The target is a mannose-6-phosphate isomerase type II C-terminal domain-containing protein from a Gammaproteobacteria bacterium.

Target sequence: MLSLSFISLAYHGELILETRVKRPWGYYRVIHTIGKTIKVKELVIEPGKSLSNQRHFKRSEMWYVVKGKCMVNDDILSPLTESYNIPAKTWHRGYNPFNESCHIIEVQHGIECIEEDIEVNNN

Starting nanobody, numbered sequentially: QVQLVESGGGLVRTGGSLRLSCAASGSNFKILVNKWYRQAPGLQREWIATIVSRGVTEYASSVEGRFTGSRENEETVYLYLNNLEPEDTAVYYCEVARRYDFRSYWGQGTQVTVSS

The two are predicted to dock like this:
Amino acid sequence: MLSLSFISLAYHGELILETRVKRPWGYYRVIHTIGKTIKVKELVIEPGKSLSNQRHFKRSEMWYVVKGKCMVNDDILSPLTESYNIPAKTWHRGYNPFNESCHIIEVQHGIECIEEDIEVNNN
Amino acid sequence: QVQLVESGGGLVRTGGSLRLSCAASGSNFKILVNKWYRQAPGLQREWIATIVSRGVTEYASSVEGRFTGSRENEETVYLYLNNLEPEDTAVYYCEVARRYDFRSYWGQGTQVTVSS
């Protein structure tokens, strides 16, 4: 068991550490929000994993790959590509067929950026 | 349901070439991503190539420059093996991700033997 000073350092370290929301494909974390109209997330898609096929009605998304590579539908994203825009109401699925984790900065923007604004296509 | 059939293996001399093929059968099967692996006797299975639907490819360093993957259509992919060496002797496996559901499917393997 850590001493009182060690417990204080460990506790402060954990408070500084990122908060991850684990998913079957990897994880995400919310980096920043501005009101209800902008939300910035990091997505990490592990090798061989995919997100659900989904769309949103009150927001658009911009994806920028900062490490690794992935696909959105049929398009390849990497740190060398431009940001990828996903307009509202557009079906999209992220997929990492590559051997390294893919790290994505996702900027959500629109009327309202809420997690409940989602339709999933299970086909 | 869905079957993958690898073919094109065989016996070749050092410096020779082979074309491996991998064909999916079954209705509504379209290949999103193709990967190739190989397993030499007594060794673990090794990834050697990834071929995506947009022509982006990755290769293991041991085969880069000698092996080339390509796609004939949405159901058939190829791996061209050039300048073969005895160390390339292995069973070669095709793996594909199906476009509709992103599930992985594997073939049973095809033997490549390179004689000195």

All structures and effects on binding described here come from computation, not measurement.

## Candidate 1

What do V33I, R54G and F102L do together? The binder's V33 packs against target Y95 and P97, F102 meets target R93 and Y95, and R54 has no steady partner.

Prediction: They destabilize the complex. No reliable pose emerges, so the cause stays unclear.

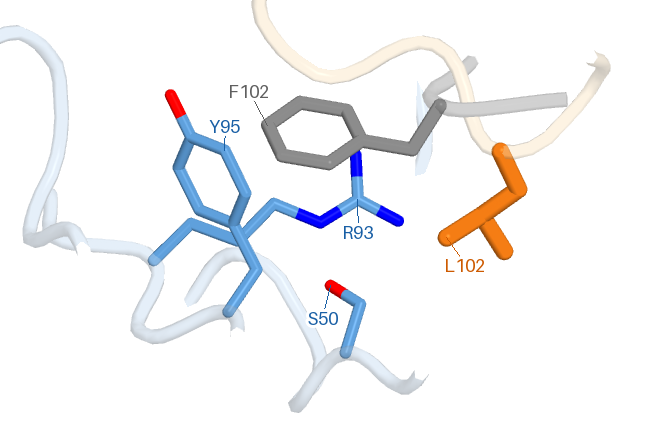
F102L near target S50, R93 and Y95, with the old side chain gray, the new one orange and target residues blue. Dashes in these pictures mark polar contacts in a single prediction; the text goes by what most predictions agree on, which may be fewer bonds.

## Candidate 2

The binder's L32 rests on target M71 and Y95, while D101 grazes target R93. What follows from L32V with D101E?

Prediction: The complex is strongly destabilized, and its pose is uncertain. Valine may be too short for its partners, though D101E could also contribute.

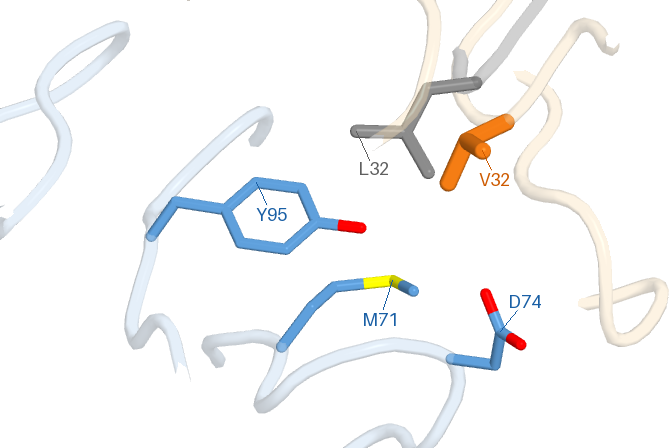
L32V near target M71, D74 and Y95.

## Candidate 3

How does E58Y fare, replacing a glutamate that forms a salt bridge with target K69 and lies against target F98?

Prediction: Stability is about unchanged. Tyrosine packs on both residues, while binder V56 loses F98. The salt bridge seems replaceable by packing.

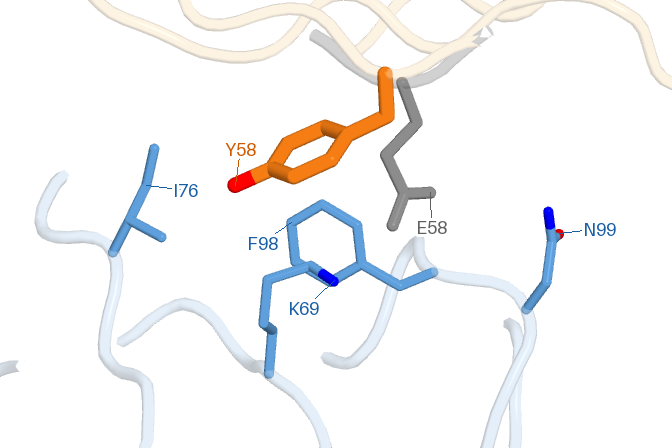
E58Y near target K69, I76, F98 and N99.

## Candidate 4

What about V33L, T50I and R54W? The binder's V33 contacts target Y95 and P97, T50 brushes P97, and R54 has no lasting contact.

Prediction: This combination greatly destabilizes the complex. Added bulk may cause crowding, but there is no dependable pose to show it.

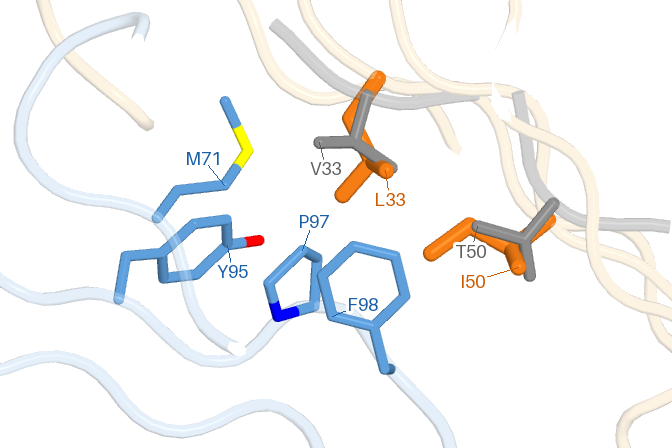
V33L and T50I near target M71, Y95, P97 and F98.

## Candidate 5

What happens with L32P alone, at the leucine touching target M71 and Y95?

Prediction: Proline destabilizes the complex and leaves the pose unresolved. It probably sacrifices leucine's hydrophobic reach, and may distort the CDR1 backbone.

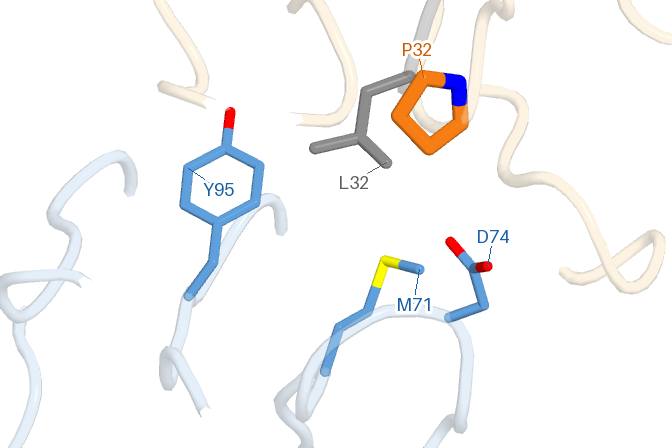
L32P near target M71, D74 and Y95.

## Candidate 6

The binder's R99 forms a salt bridge with target D74, and Y100 skims target R93 and N123. What do R99K and Y100G do?

Prediction: They make little difference to stability. Lysine only brushes D74 and glycine has no steady contact, suggesting that neither original side chain is essential.

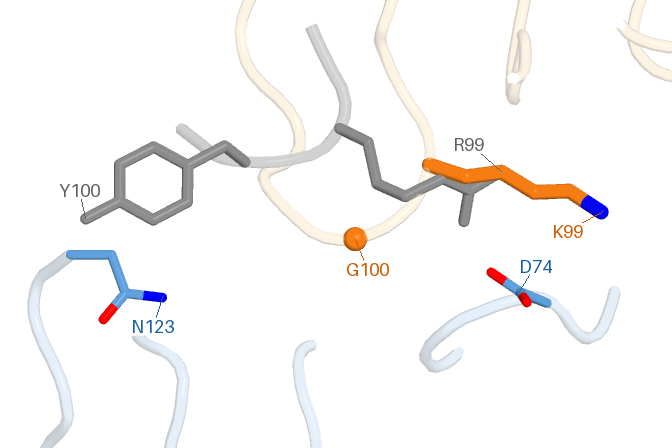
R99K and Y100G near target D74 and N123.

## Candidate 7

How do R54H, Y100N and F102L combine? The binder's R54 lacks a steady partner, Y100 grazes target R93 and N123, and F102 packs against target R93 and Y95.

Prediction: Together they destabilize the complex. H54 hydrogen-bonds to the target's D74 backbone, N100 makes only glancing contacts, and binder V52 gains target P97. However, both L102 and binder A97 lack contact with Y95, which may outweigh those gains.

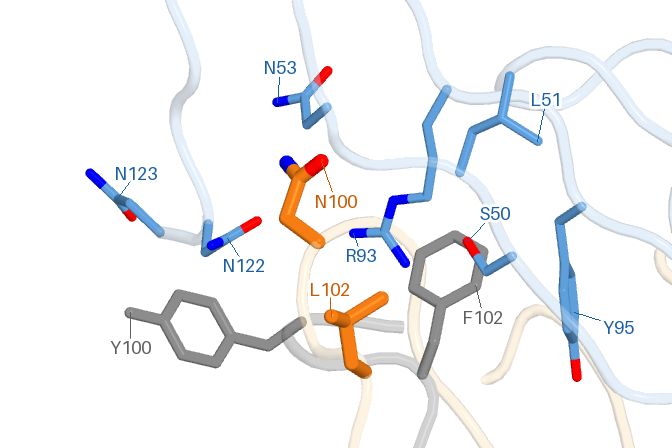
F102L and Y100N near target S50, L51, N53, R93, Y95, N122 and N123.

## Candidate 8

What comes of L32F, E58D and F102I? On the target, the original leucine touches M71 and Y95, the glutamate K69 and F98, and the phenylalanine R93 and Y95.

Prediction: The complex is destabilized, with no trustworthy pose. Two changes border Y95, so disturbed packing there is plausible.

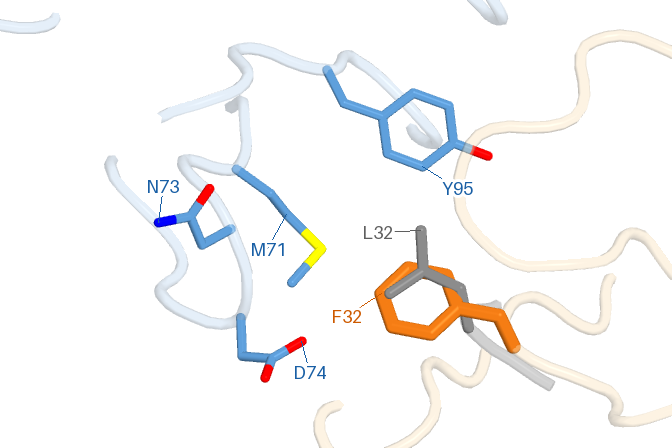
L32F near target M71, N73, D74 and Y95.

## Candidate 9

The binder's R54 has no stable contact, whereas F102 lies against target R93 and Y95. What is the effect of R54I with F102V?

Prediction: The pair sharply destabilizes the complex, and no pose is convincing. Every aliphatic replacement for F102 has fared poorly, hinting that its ring matters, though none is tested alone.

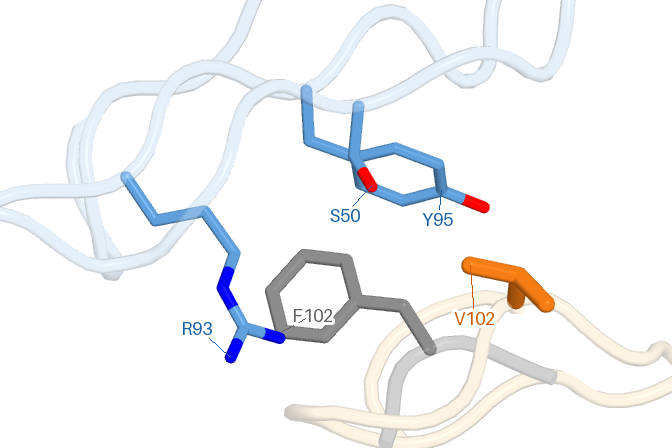
F102V, overlaid on the earlier design's pose, near target S50, R93 and Y95.

## Candidate 10

What does S53Y do at a serine with no steady target contact?

Prediction: It destabilizes the complex. Tyrosine reaches target D74, but binder A97 loses target Y95. The large ring may shift the nanobody away from more useful packing.

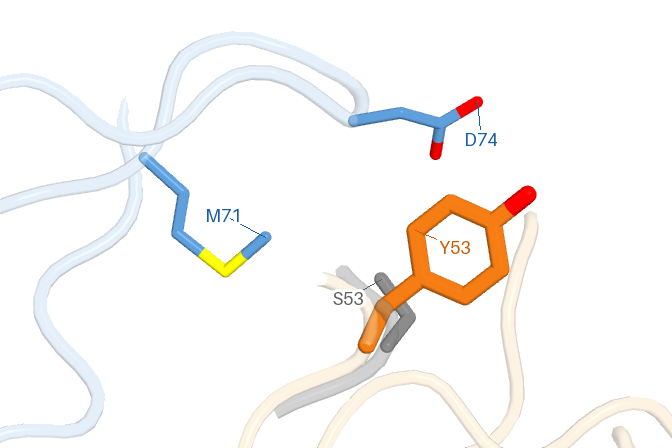
S53Y near target M71 and D74.

## Candidate 11

The binder's A97 sits against target Y95. How does A97V compare?

Prediction: Valine stabilizes the complex, and this becomes the best design so far. Its partner is still Y95, and its extra methyl groups probably fill the space beside that ring more snugly.

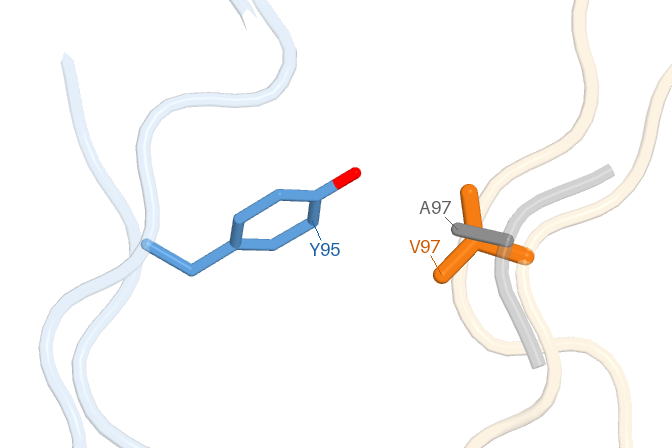
A97V near target Y95.

## Candidate 12

With V97 in place, what do L32E and F102Y do? The binder's L32 contacts target M71 and Y95, and F102 contacts target R93 and Y95.

Prediction: These changes destabilize the complex. Y102 keeps both partners, but E32 retains only M71. Binder R54 gains contact with target D74 as R99 loses its salt bridge there. Putting a negative charge on a hydrophobic patch near D74 is a likely cost.

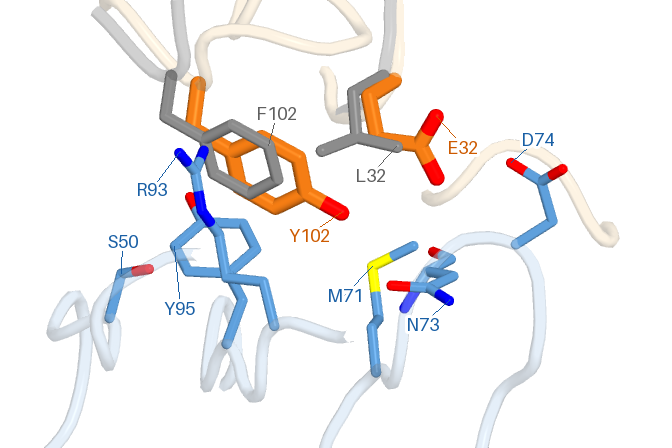
F102Y and L32E near target S50, M71, N73, D74, R93 and Y95.

## Candidate 13

In the best design so far, V33 touches target P97 and D101 grazes target R93. What about V33L with D101Y?

Prediction: Stability stays much the same. L33 reaches target Y95 as well as P97, while Y101 merely brushes target N123. Leucine therefore seems tolerable here, without evident benefit.

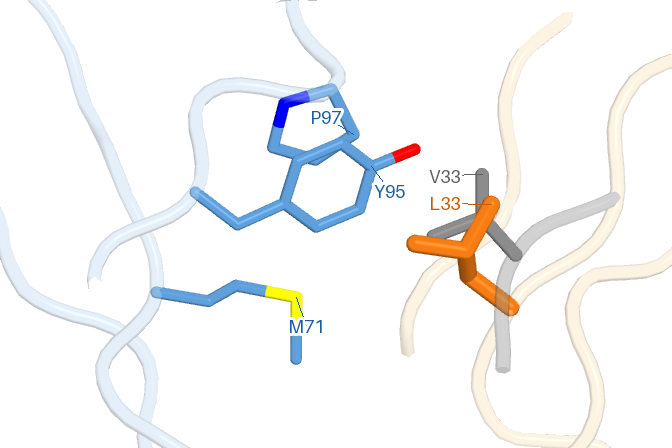
V33L near target M71, Y95 and P97.

## Candidate 14

How does R54K pair with F102Y? The binder's R54 now skims target D74, and F102 rests on target R93 and Y95.

Prediction: The pair stabilizes the complex and is carried forward with V97. K54 has no steady contact and Y102 keeps the same partners, so the contacts do not explain the gain. The result does point to L32E as the liability in candidate 12.

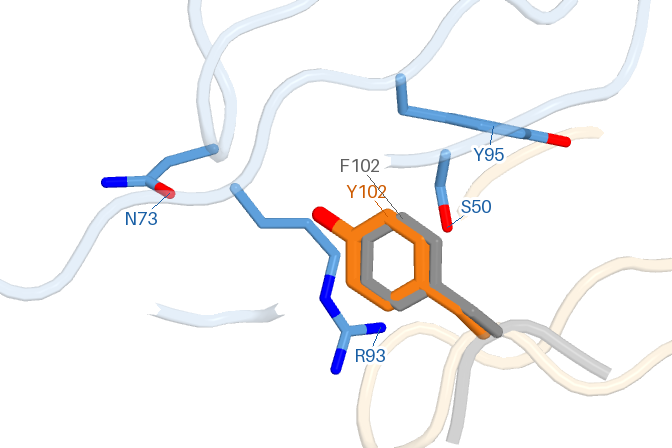
F102Y near target S50, N73, R93 and Y95.

## Candidate 15

The binder's V56 packs against target I76 and F98, and R99 pairs with target D74. What follows from V56P and R99K?

Prediction: The complex is about as stable as before. K99 keeps the salt bridge, but P56 has no steady contact and binder V52 loses target M71. New contacts may compensate: binder T50 meets F98, and K54 forms a salt bridge with target D75.

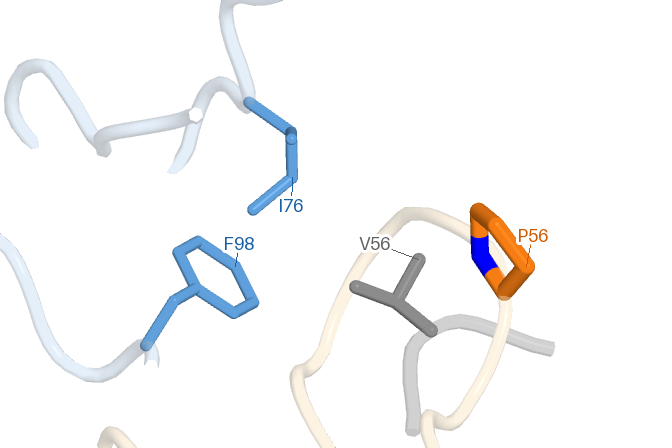
V56P near target I76 and F98.

## Candidate 16

What do V52A, V56A and R99K do together? On the target, the first valine touches M71 and F98, the second I76 and F98, and the arginine forms a salt bridge with D74.

Prediction: They stabilize the complex and are kept. A52 retains F98, A56 retains I76, and K99 still pairs with D74. Binder T50 gains F98, K54 pairs with target D75, and S53 hydrogen-bonds to the D74 backbone. Smaller side chains may let CDR2 settle closer, though no single change can take the credit.

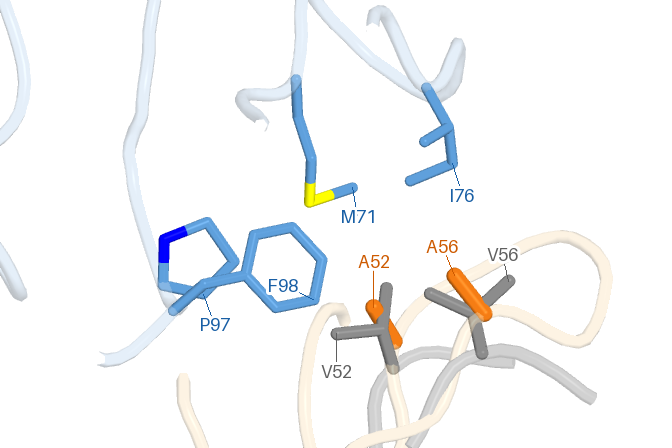
V52A and V56A near target M71, I76, P97 and F98.

## What the target favors

Candidate 16 is the best design overall, combining V52A, R54K, V56A, A97V, R99K and F102Y. Its modelled interface is confident, and it is predicted to form a far more stable complex than the starting nanobody.

Final sequence: QVQLVESGGGLVRTGGSLRLSCAASGSNFKILVNKWYRQAPGLQREWIATIASKGATEYASSVEGRFTGSRENEETVYLYLNNLEPEDTAVYYCEVVRKYDYRSYWGQGTQVTVSS

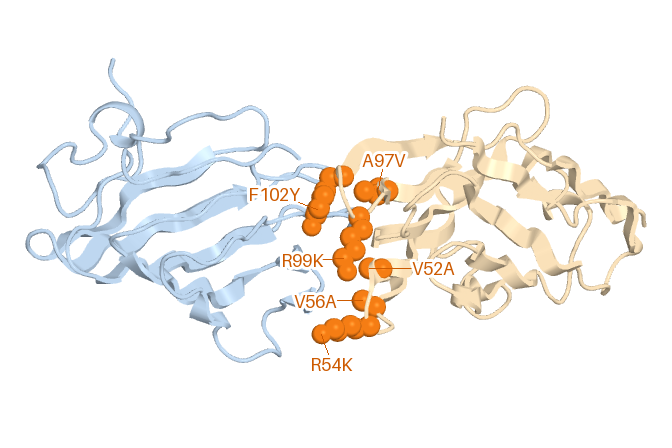
The final complex, with the target pale blue, the binder pale orange and side chains that differ from the start as orange spheres.

The predictions favor close packing around target Y95: leucine at binder position 32, valine at 97 and an aromatic ring at 102. Nearby, binder V33 and K35 cover target P97, with K35 also hydrogen-bonding to its backbone.

In CDR2, the favored design uses small side chains, with T50 and A52 against target F98, A56 against target I76, and S53 at the target's D74 backbone. Binder E58 packs against target F98 and N99, and W47 against N99. Lysines at binder positions 54 and 99 complement target D75 and D74, although the salt bridges alone do not account for the predicted gain.

The predictions argue against proline at binder position 32 and tyrosine at 53. Less certainly, because these come with other changes, they disfavor valine, phenylalanine or glutamate at 32 and aliphatic side chains at 102. New contacts seem to help little when packing on target Y95 is lost.